Our target is an outer membrane lipoprotein-sorting protein from Geobacteraceae. The site is largely a surface of strands, bordered by loops and a helix, where hydrophobic side chains lie among charged ones.

Here is the target's sequence: MRHLKTIVRTALAAGLLTAMLSSVCQAEEAASGQLNRIVAAVFAAYGGEQEVAKVRSVVAKGSIVDFMKDKQGAYARYYARPQKLRIEIMPDQGGEVRVLDGMRGWQGSTEALREARPVTIQSMHYQYGYLDLPMGLADRSYGVSYQGRKEYQGKPYDLLHVEVKGAPQLRVFIDPETHLIARVAADFNMGMGSSELSTVYEDFRRVGKVLFPHRLVNYAGNMKLSVISLSELQVNSDIPKEMFAPGMGTYQ

And here is the nanobody we start from: QVQLQESGGGLVQAGGSLRLSCAASGITLTFTDLAWYRQTPGKQRERIAIIEIDGSIYYVDSVKGRFTISRDDAKNTMYLQMNSLIPEDTAVYYCNLKFHGPYRDTNFWGRGTQVTVSS

Here is the predicted structure of the unmutated complex.
């Protein structure tokens, strides 16, 4: 906010400008206060800020239903802070593997990984957020702003804009009753236009002292893409660093 | 479900032109690479033109300057304009749509359309 103490040209103009600047400052402080209350409620719901901040890695396993191919498969996610992700979907021929390490990513099969294209890397950063959002809020690694109470499908949410490195801006929908992340959406700009990817977060279960979503429903626009159902989740287990590299084949 | 339908193939004299169409249903063209492939008997299917998800367009040298790939998102259709056709262009032409999903890429293929270029 600029100081305009030296800009006094007319009493009416100066008064209007001063009133506008004061109103913007008050709105900024009110929005920051609301953001802080919402984020504090999120931390409390997830298990407390200190416990959330202790999460460094997650190994999660379960199944995926792919509605585009009408197939079901085994799903594994290896997540480590900062910005390390590995996703495996089996038992396709050779499997489907995606690996993220910072701003670099790879995709392919268990037999052959190739460098991922930029749009796939953005998508992996979006997926990194499936688990990382509470942790990134806790360590303040994200840019966050409150956008007010917004309705989605007839239900009100507290809407946050969250800046996650490598992803498009996230629209994070916080359930005002549970204080959990219910939905995340992002607009991916493809040069030819943009399209929305979104994820509904469900089936929260406590693992140790922290809640984690165990069901993730993914959409492109209104088209349901997949449902991920997690059955096993381990927090802070050691993950070999090779899991987050293009590697030479067999992975743990 | 996702279906791709090619049309516009047929018999044409050398030097002539054809326009192939590929209509998609069950999916929009967002998040996709769109490509045309062709195959002659006894050879592997060759990608000859692609529009990548970011709008970048590439051609193999044998068709560059003669073929033009395009898309119309409102009609959910991609096209291949083929000009200055030569007998070596005789092949089955396939449209391909690669969807870049958040957890995997998924390829969809049309059934193919025959193009025959007579001398």
């Amino acid at each position: 906010m600029r100081h305009l103490k030296t800009i006094v040209r007319t009493a009416l103009a100066a008064g209007l400008l001063t009133a506008m600047l004061s109103s913007v400052c008050q709105a900024e402080e009110a929005a920051s206060g609301q953001l802080n209350r919402i984020v504090a409620a999120v931390f409390a719901a997830y298990g407390g800020e200190q416990e959330v901040a202790k999460v460094r890695s997650v190994v999660a396993k379960g199944s995926i239903v792919d509605f585009m191919k009408d197939k079901q498969g085994a799903y594994a996610r290896y997540y480590a802070r900062p910005q390390k992700l590995r996703i495996e979907i089996m038992p396709d021929q050779g499997g489907e593997v995606r690996v993220l390490d910072g701003m670099r990513g790879w995709q392919g099969s268990t037999e052959a990984l190739r460098e991922a294209r930029p749009v796939t890397i953005q998508s992996m950063h979006y997926q990194y957020g499936y688990l990382d959002l509470p942790m990134g809020l806790a360590d303040r690694s994200y840019g966050v702003s409150y956008q007010g109470r917004k309705e989605y499908q007839g239900k009100p949410y507290d809407l946050l804009h969250v800046e996650v490195k490598g992803a498009p801006q996230l629209r994070v929908f916080i359930d005002p009753e549970t204080h959990l992340i219910a939905r995340v959406a992002a607009d991916f700009n493809m040069g030819m236009g943009s399209s929305e990817l979104s994820t509904v977060y469900e089936d929260f279960r406590r693992v140790g002292k922290v809640l984690f979503p165990h069901r993730l429903v993914n959409y492109a626009g209104n088209m349901k893409l997949s449902v991920i159902s997690l059955s096993e989740l381990q927090v802070n287990s050691d993950i070999p660093k090779e899991m987050f590299a293009p590697g030479m084949g067999t992975y743990q | 479900q996702v279906q791709l339908q090619e049309s516009g193939g047929g018999l044409v004299q050398a030097g002539g032109s054809l326009r192939l169409s590929c209509a998609a249903s069950g999916i929009t063209l967002t998040f996709t690479d769109l490509a045309w492939y062709r195959q002659t008997p006894g050879k592997q299917r060759e990608r000859i033109a692609i529009i990548e998800i970011d709008g970048s367009i590439y051609y193999v040298d044998s068709v560059k300057g003669r073929f033009t790939i395009s898309r119309d998102d409102a009609k959910n259709t991609m096209y291949l304009q083929m000009n200055s056709l030569i007998p070596e262009d005789t092949a089955v032409y396939y449209c391909n749509l690669k969807f870049h999903g958040p957890y995997r890429d998924t390829n969809f293929w049309g059934r193919g359309t025959q193009v025959t270029v007579s001398s």

Numbering runs sequentially along each chain, without an antibody scheme. Nothing here is measured: structures and binding effects alike are computed predictions. Each candidate is compared with the baseline, the best design so far.

We begin with Gly55Trp + Asp105Gln. Carrying these mutations, the binder is predicted to bind worse than the baseline. In CDR2, Gly55 only grazes the target's Met190 and Met192. In CDR3, Asp105 forms a salt bridge with target Arg98 and a hydrogen bond to Gln107. Glutamine gives up that charge and tryptophan adds bulk, but without a reliable model of the complex we cannot separate their effects.

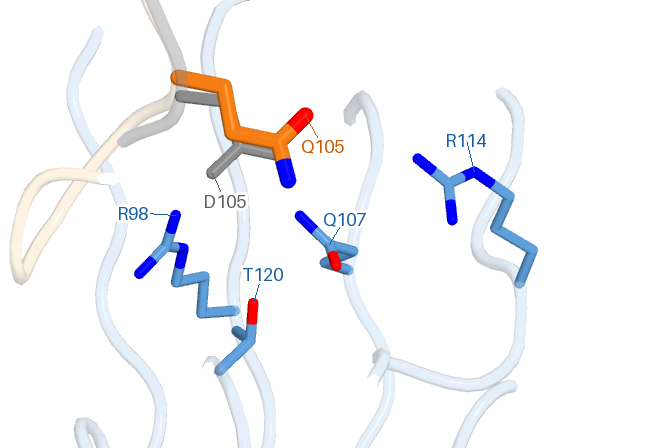
Asp105Gln near target Arg98 and Gln107, with the old side chain gray, the new one orange and target residues blue. These views use one predicted model apiece and draw its polar contacts as dashes; the text goes by what most predictions agree on, which may be fewer bonds.

For the Phe31Ile + Phe108Trp variant, the computed interface is weaker. Phe31, in CDR1, rests against the target's Phe188, Met190, Ser195 and Leu197, while Phe108, in CDR3, lies on Met68 and Lys69. Isoleucine may underfill the first patch, or tryptophan crowd the second; the new arrangement is too uncertain to tell.

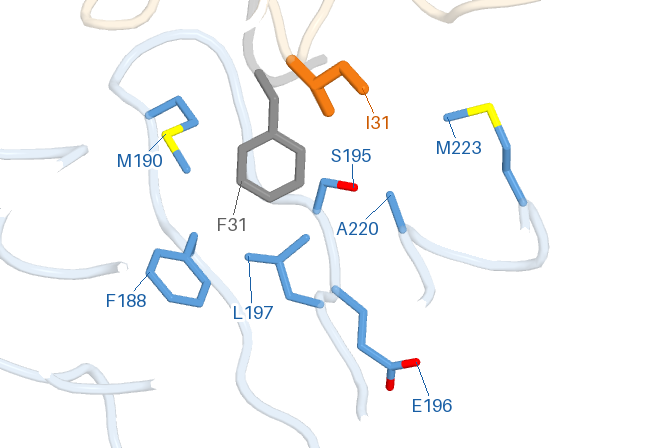
Phe31Ile laid onto the earlier design's pose, near target Phe188, Met190 and Leu197.

Glu52Arg + Thr106Asp is expected to be a weaker binder. The binder's Glu52, in CDR2, pairs with target Arg117, so arginine would put positive against positive. Thr106, in CDR3, leans on target Lys69, where aspartate might seem welcome, but the pair yields no dependable placement.

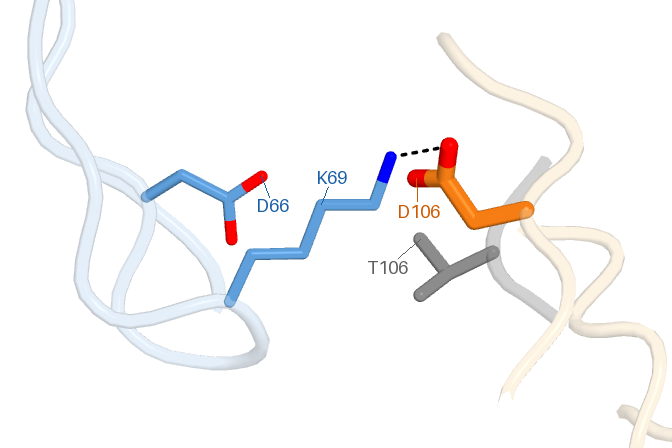
Thr106Asp beside target Asp66 and Lys69.

With Thr30Lys + Asp105Trp in place, the modelled binder appears to underperform the baseline. Thr30, in CDR1, touches target Ser195 and becomes long and positive. Asp105 again loses the charge that pairs with target Arg98. Either could matter, and the new contacts cannot be trusted.

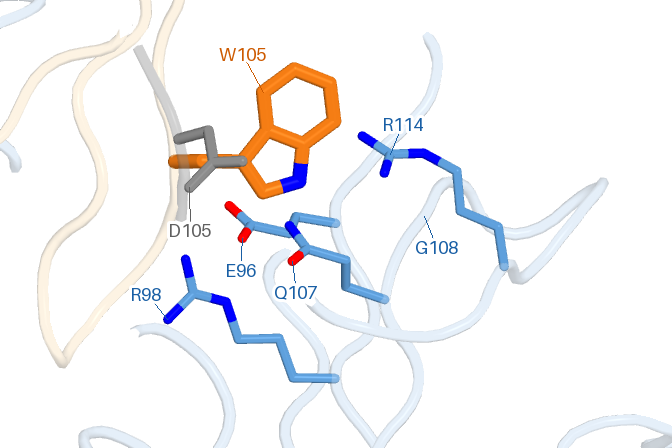
Asp105Trp among target Glu96, Arg98 and Gln107.

Carrying Asp33Leu alone, the binder is predicted to bind less well. Asp33, in CDR1, makes its own salt bridge with target Arg117. Leucine is similar in shape but uncharged, and the binder no longer finds a convincing position. We can infer that this carboxylate helps anchor it.

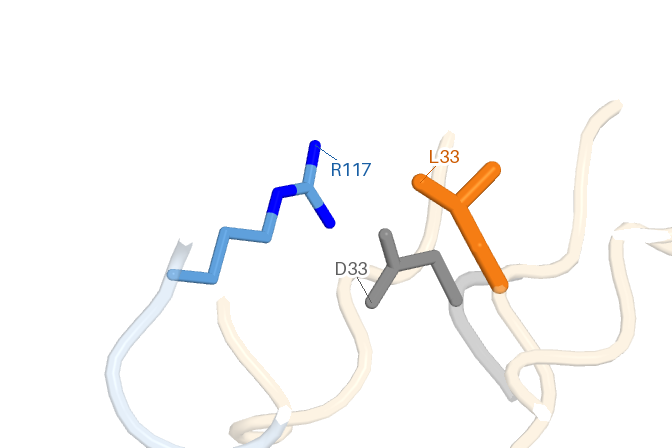
Asp33Leu facing target Arg117.

For Asp54Ile + Gly101Trp, the interface is computed to bind worse. Asp54, in CDR2, merely brushes the target's loop from Met190 to Met192. Gly101, in CDR3, hydrogen bonds through its backbone to target Arg98. Glycine permits close approaches and tight turns that tryptophan might obstruct, though the resulting complex is too doubtful to show this.

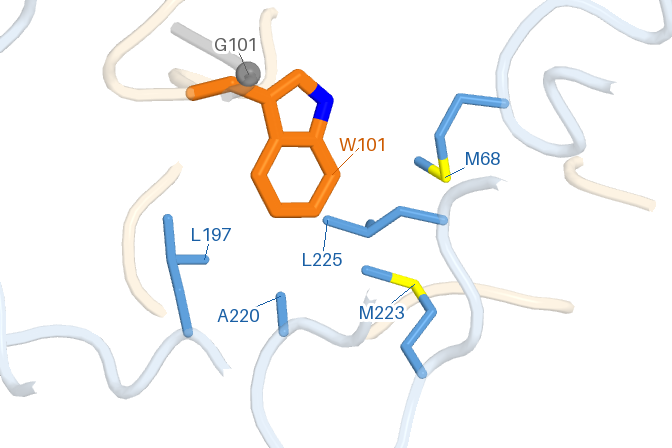
Gly101Trp near target Leu197, Ala220, Met223 and Leu225.

Gly101Arg + Arg104Thr is also a weaker binder in the prediction. Gly101 again acquires a large side chain, while Arg104, further along CDR3, gives up the means to bridge to target Asp66; it also lay against Ile89 and Glu96. No clear binding mode emerges, so neither mutation can be singled out.

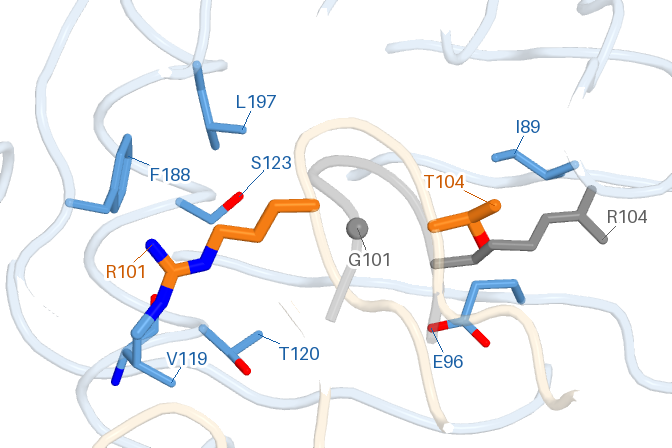
Gly101Arg + Arg104Thr with target Ile89, Glu96, Ser123 and Phe188.

With Phe99Gln + Phe108Leu, the binder is expected to fall short of the baseline. Both CDR3 rings contact target Met68, with Phe99 also reaching Met223 and Leu225. Flexible methionines mould well around aromatic rings, so a polar replacement and a smaller one plausibly cost packing, though the variant's placement is unresolved.

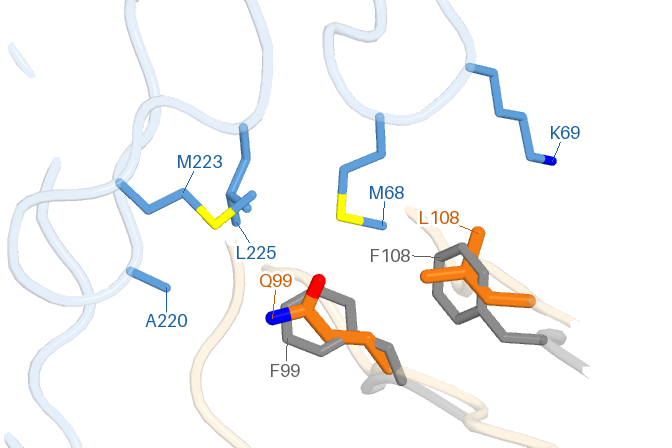
Phe99Gln + Phe108Leu around target Met68, Lys69, Met223 and Leu225.

Carrying Glu52Tyr, the binder is predicted to bind about as well as the baseline. The salt bridge to target Arg117 disappears, and tyrosine finds no lasting partner. Binder Ile53 also loses touch with target Val119, and Pro102 stops packing against Gln127. So the Glu52 bridge seems dispensable, perhaps because Asp33 serves the same arginine. Our baseline remains the starting design.

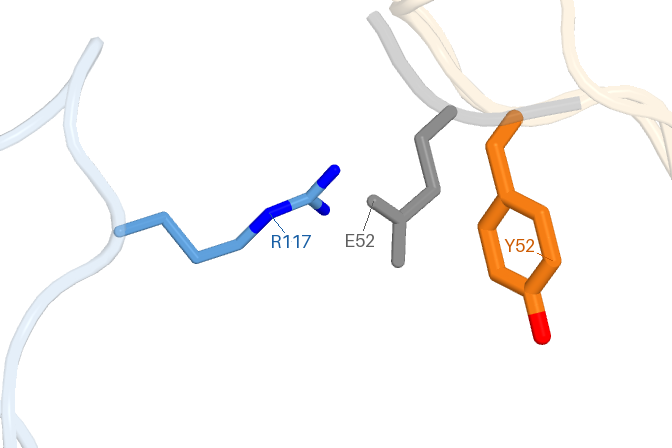
Glu52Tyr beside target Arg117.

For the Thr30Asp variant, the computed interface binds far better, and it becomes the baseline. Aspartate sits against target Ser195 just as threonine did, while binder Pro102 loses its packing on Gln127. A carboxylate is a good acceptor for a serine hydroxyl, but these contacts do not explain so large a gain.

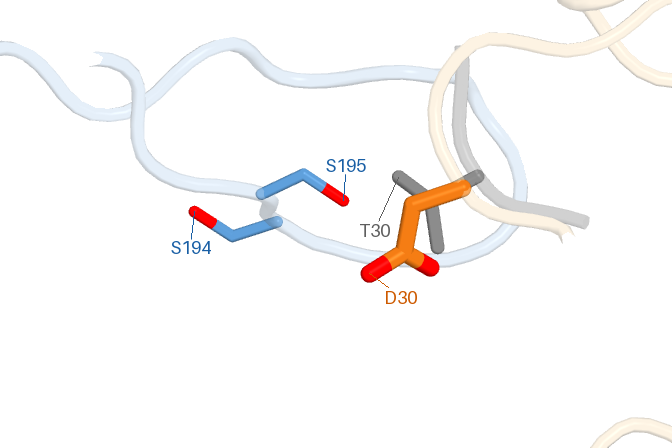
Thr30Asp next to target Ser194 and Ser195.

As a variant of this baseline, Tyr103Thr + Arg104Thr is a stronger predicted binder, and we carry both forward. In the baseline's model, the binder's Tyr103 lies among target residues including Ile64, Tyr75 and Ile89, and Arg104 bridges to Asp92 and touches Glu96. Now Thr103 makes a backbone hydrogen bond to target Arg98, while Thr104 hydrogen bonds to Lys69 and rests on Ile89 and Glu96.

Their neighbours gain too: binder Asp105 adds backbone bonds to Lys69 and Glu96, and Thr106 reaches Met68. Shorter side chains may let CDR3 settle closer. Arg104Thr also appeared in a weaker candidate alongside Gly101Arg, so context matters, and the credit here belongs to the pair.

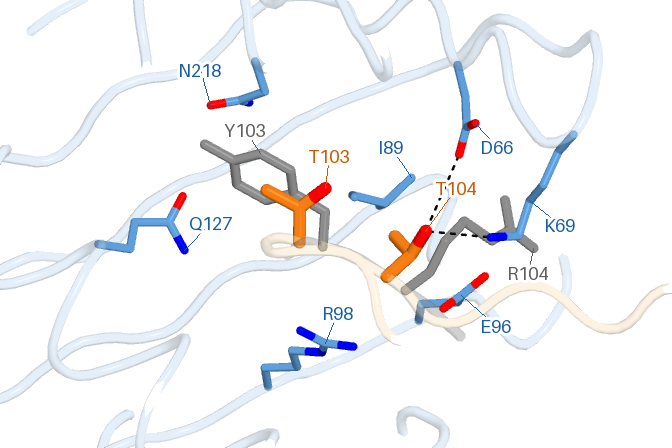
Tyr103Thr + Arg104Thr with target Lys69, Ile89, Glu96 and Arg98.

With Ile53Val + Phe99Leu in place, the modelled binder appears to underperform the baseline, which stays. Valine, in CDR2, keeps isoleucine's contacts with target Val119 and Met190. Leu99 keeps Met68 but no longer reaches Met223 or Leu225, and binder Ile27 slips off Met68. That points to the missing ring as the likelier cause.

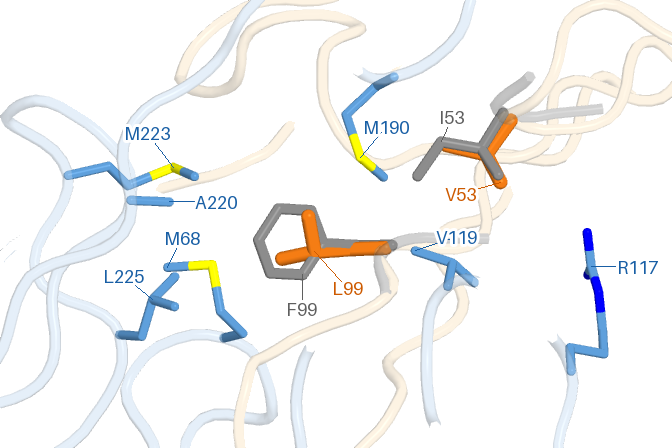
Ile53Val + Phe99Leu near target Met68, Val119, Met190, Met223 and Leu225.

Carrying Asp33His + Phe108Leu, the binder is predicted to bind far worse, with no trustworthy position on the target. Histidine cannot supply the negative charge for target Arg117, and leucine removes the ring from Met68. This fits the result with Asp33Leu, though either mutation may contribute.

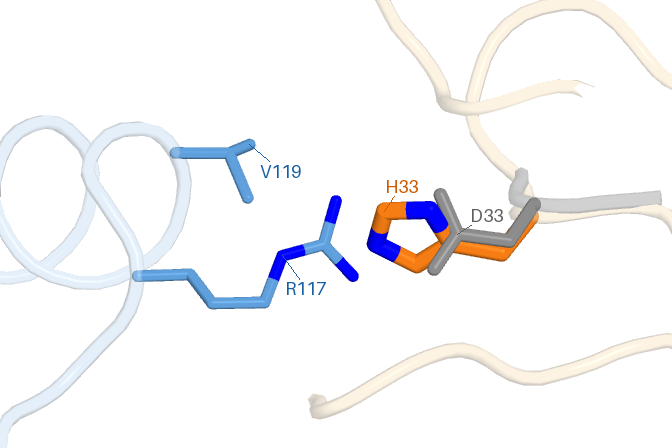
Asp33His laid onto the earlier design's pose, near target Arg117 and Val119.

For Leu29Phe + Ile53Val, the computed interface binds better, and both mutations are kept. Position 29, in CDR1, makes no persistent target contact before or after, and Val53 still meets target Val119 and Met190. Phenylalanine might steady the loop from within, but the contacts leave the gain unexplained.

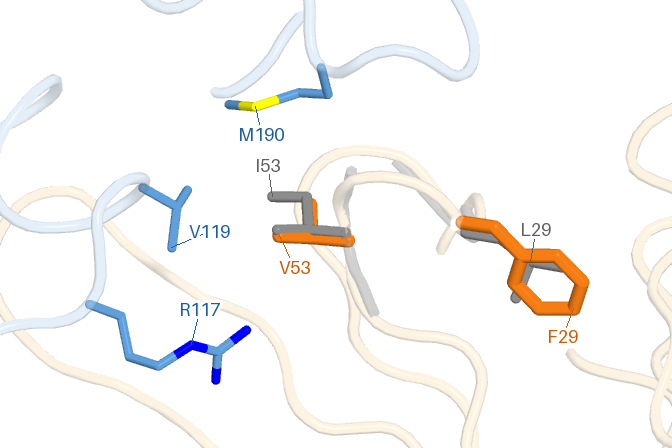
Leu29Phe + Ile53Val with target Arg117, Val119 and Met190.

That gives us the best design overall, Leu29Phe + Thr30Asp + Ile53Val + Tyr103Thr + Arg104Thr. Its predicted binding is far better than the starting design's, and its interface is modelled with confidence, now including a hydrogen bond from binder Asp30 to target Ser195.

Its sequence is: QVQLQESGGGLVQAGGSLRLSCAASGITFDFTDLAWYRQTPGKQRERIAIIEVDGSIYYVDSVKGRFTISRDDAKNTMYLQMNSLIPEDTAVYYCNLKFHGPTTDTNFWGRGTQVTVSS

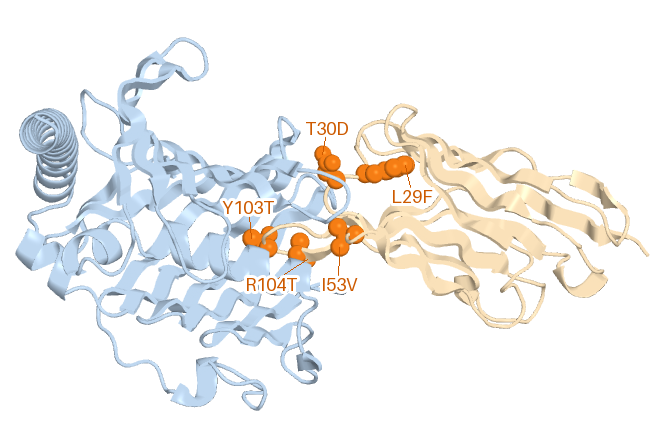
The final complex, with the target pale blue, the binder pale orange and side chains that differ from the start as orange spheres.

So what does this target want? The predictions favor aspartates on the binder: at 30 beside target Ser195, at 33 against Arg117 and, on evidence from paired mutations, at 105 against Arg98. They favor keeping phenylalanine at 31 on the patch around Phe188, at 99 across Met68, Met223 and Leu225, and at 108 on Met68, although none was changed alone. In CDR3, they favor Gly101 and Pro102 for backbone bonds to target Arg98, followed by small polar threonines at 103 and 104. A modest hydrophobic residue at 53 covers Val119 and Met190, with valine favored in the company of Phe29.

The predictions argue against removing the charge at 33 or 105, putting bulk at 101, or trading away the ring at 99. Position 52 seems more forgiving, since it tolerates tyrosine, but a positive charge facing Arg117 is probably best avoided.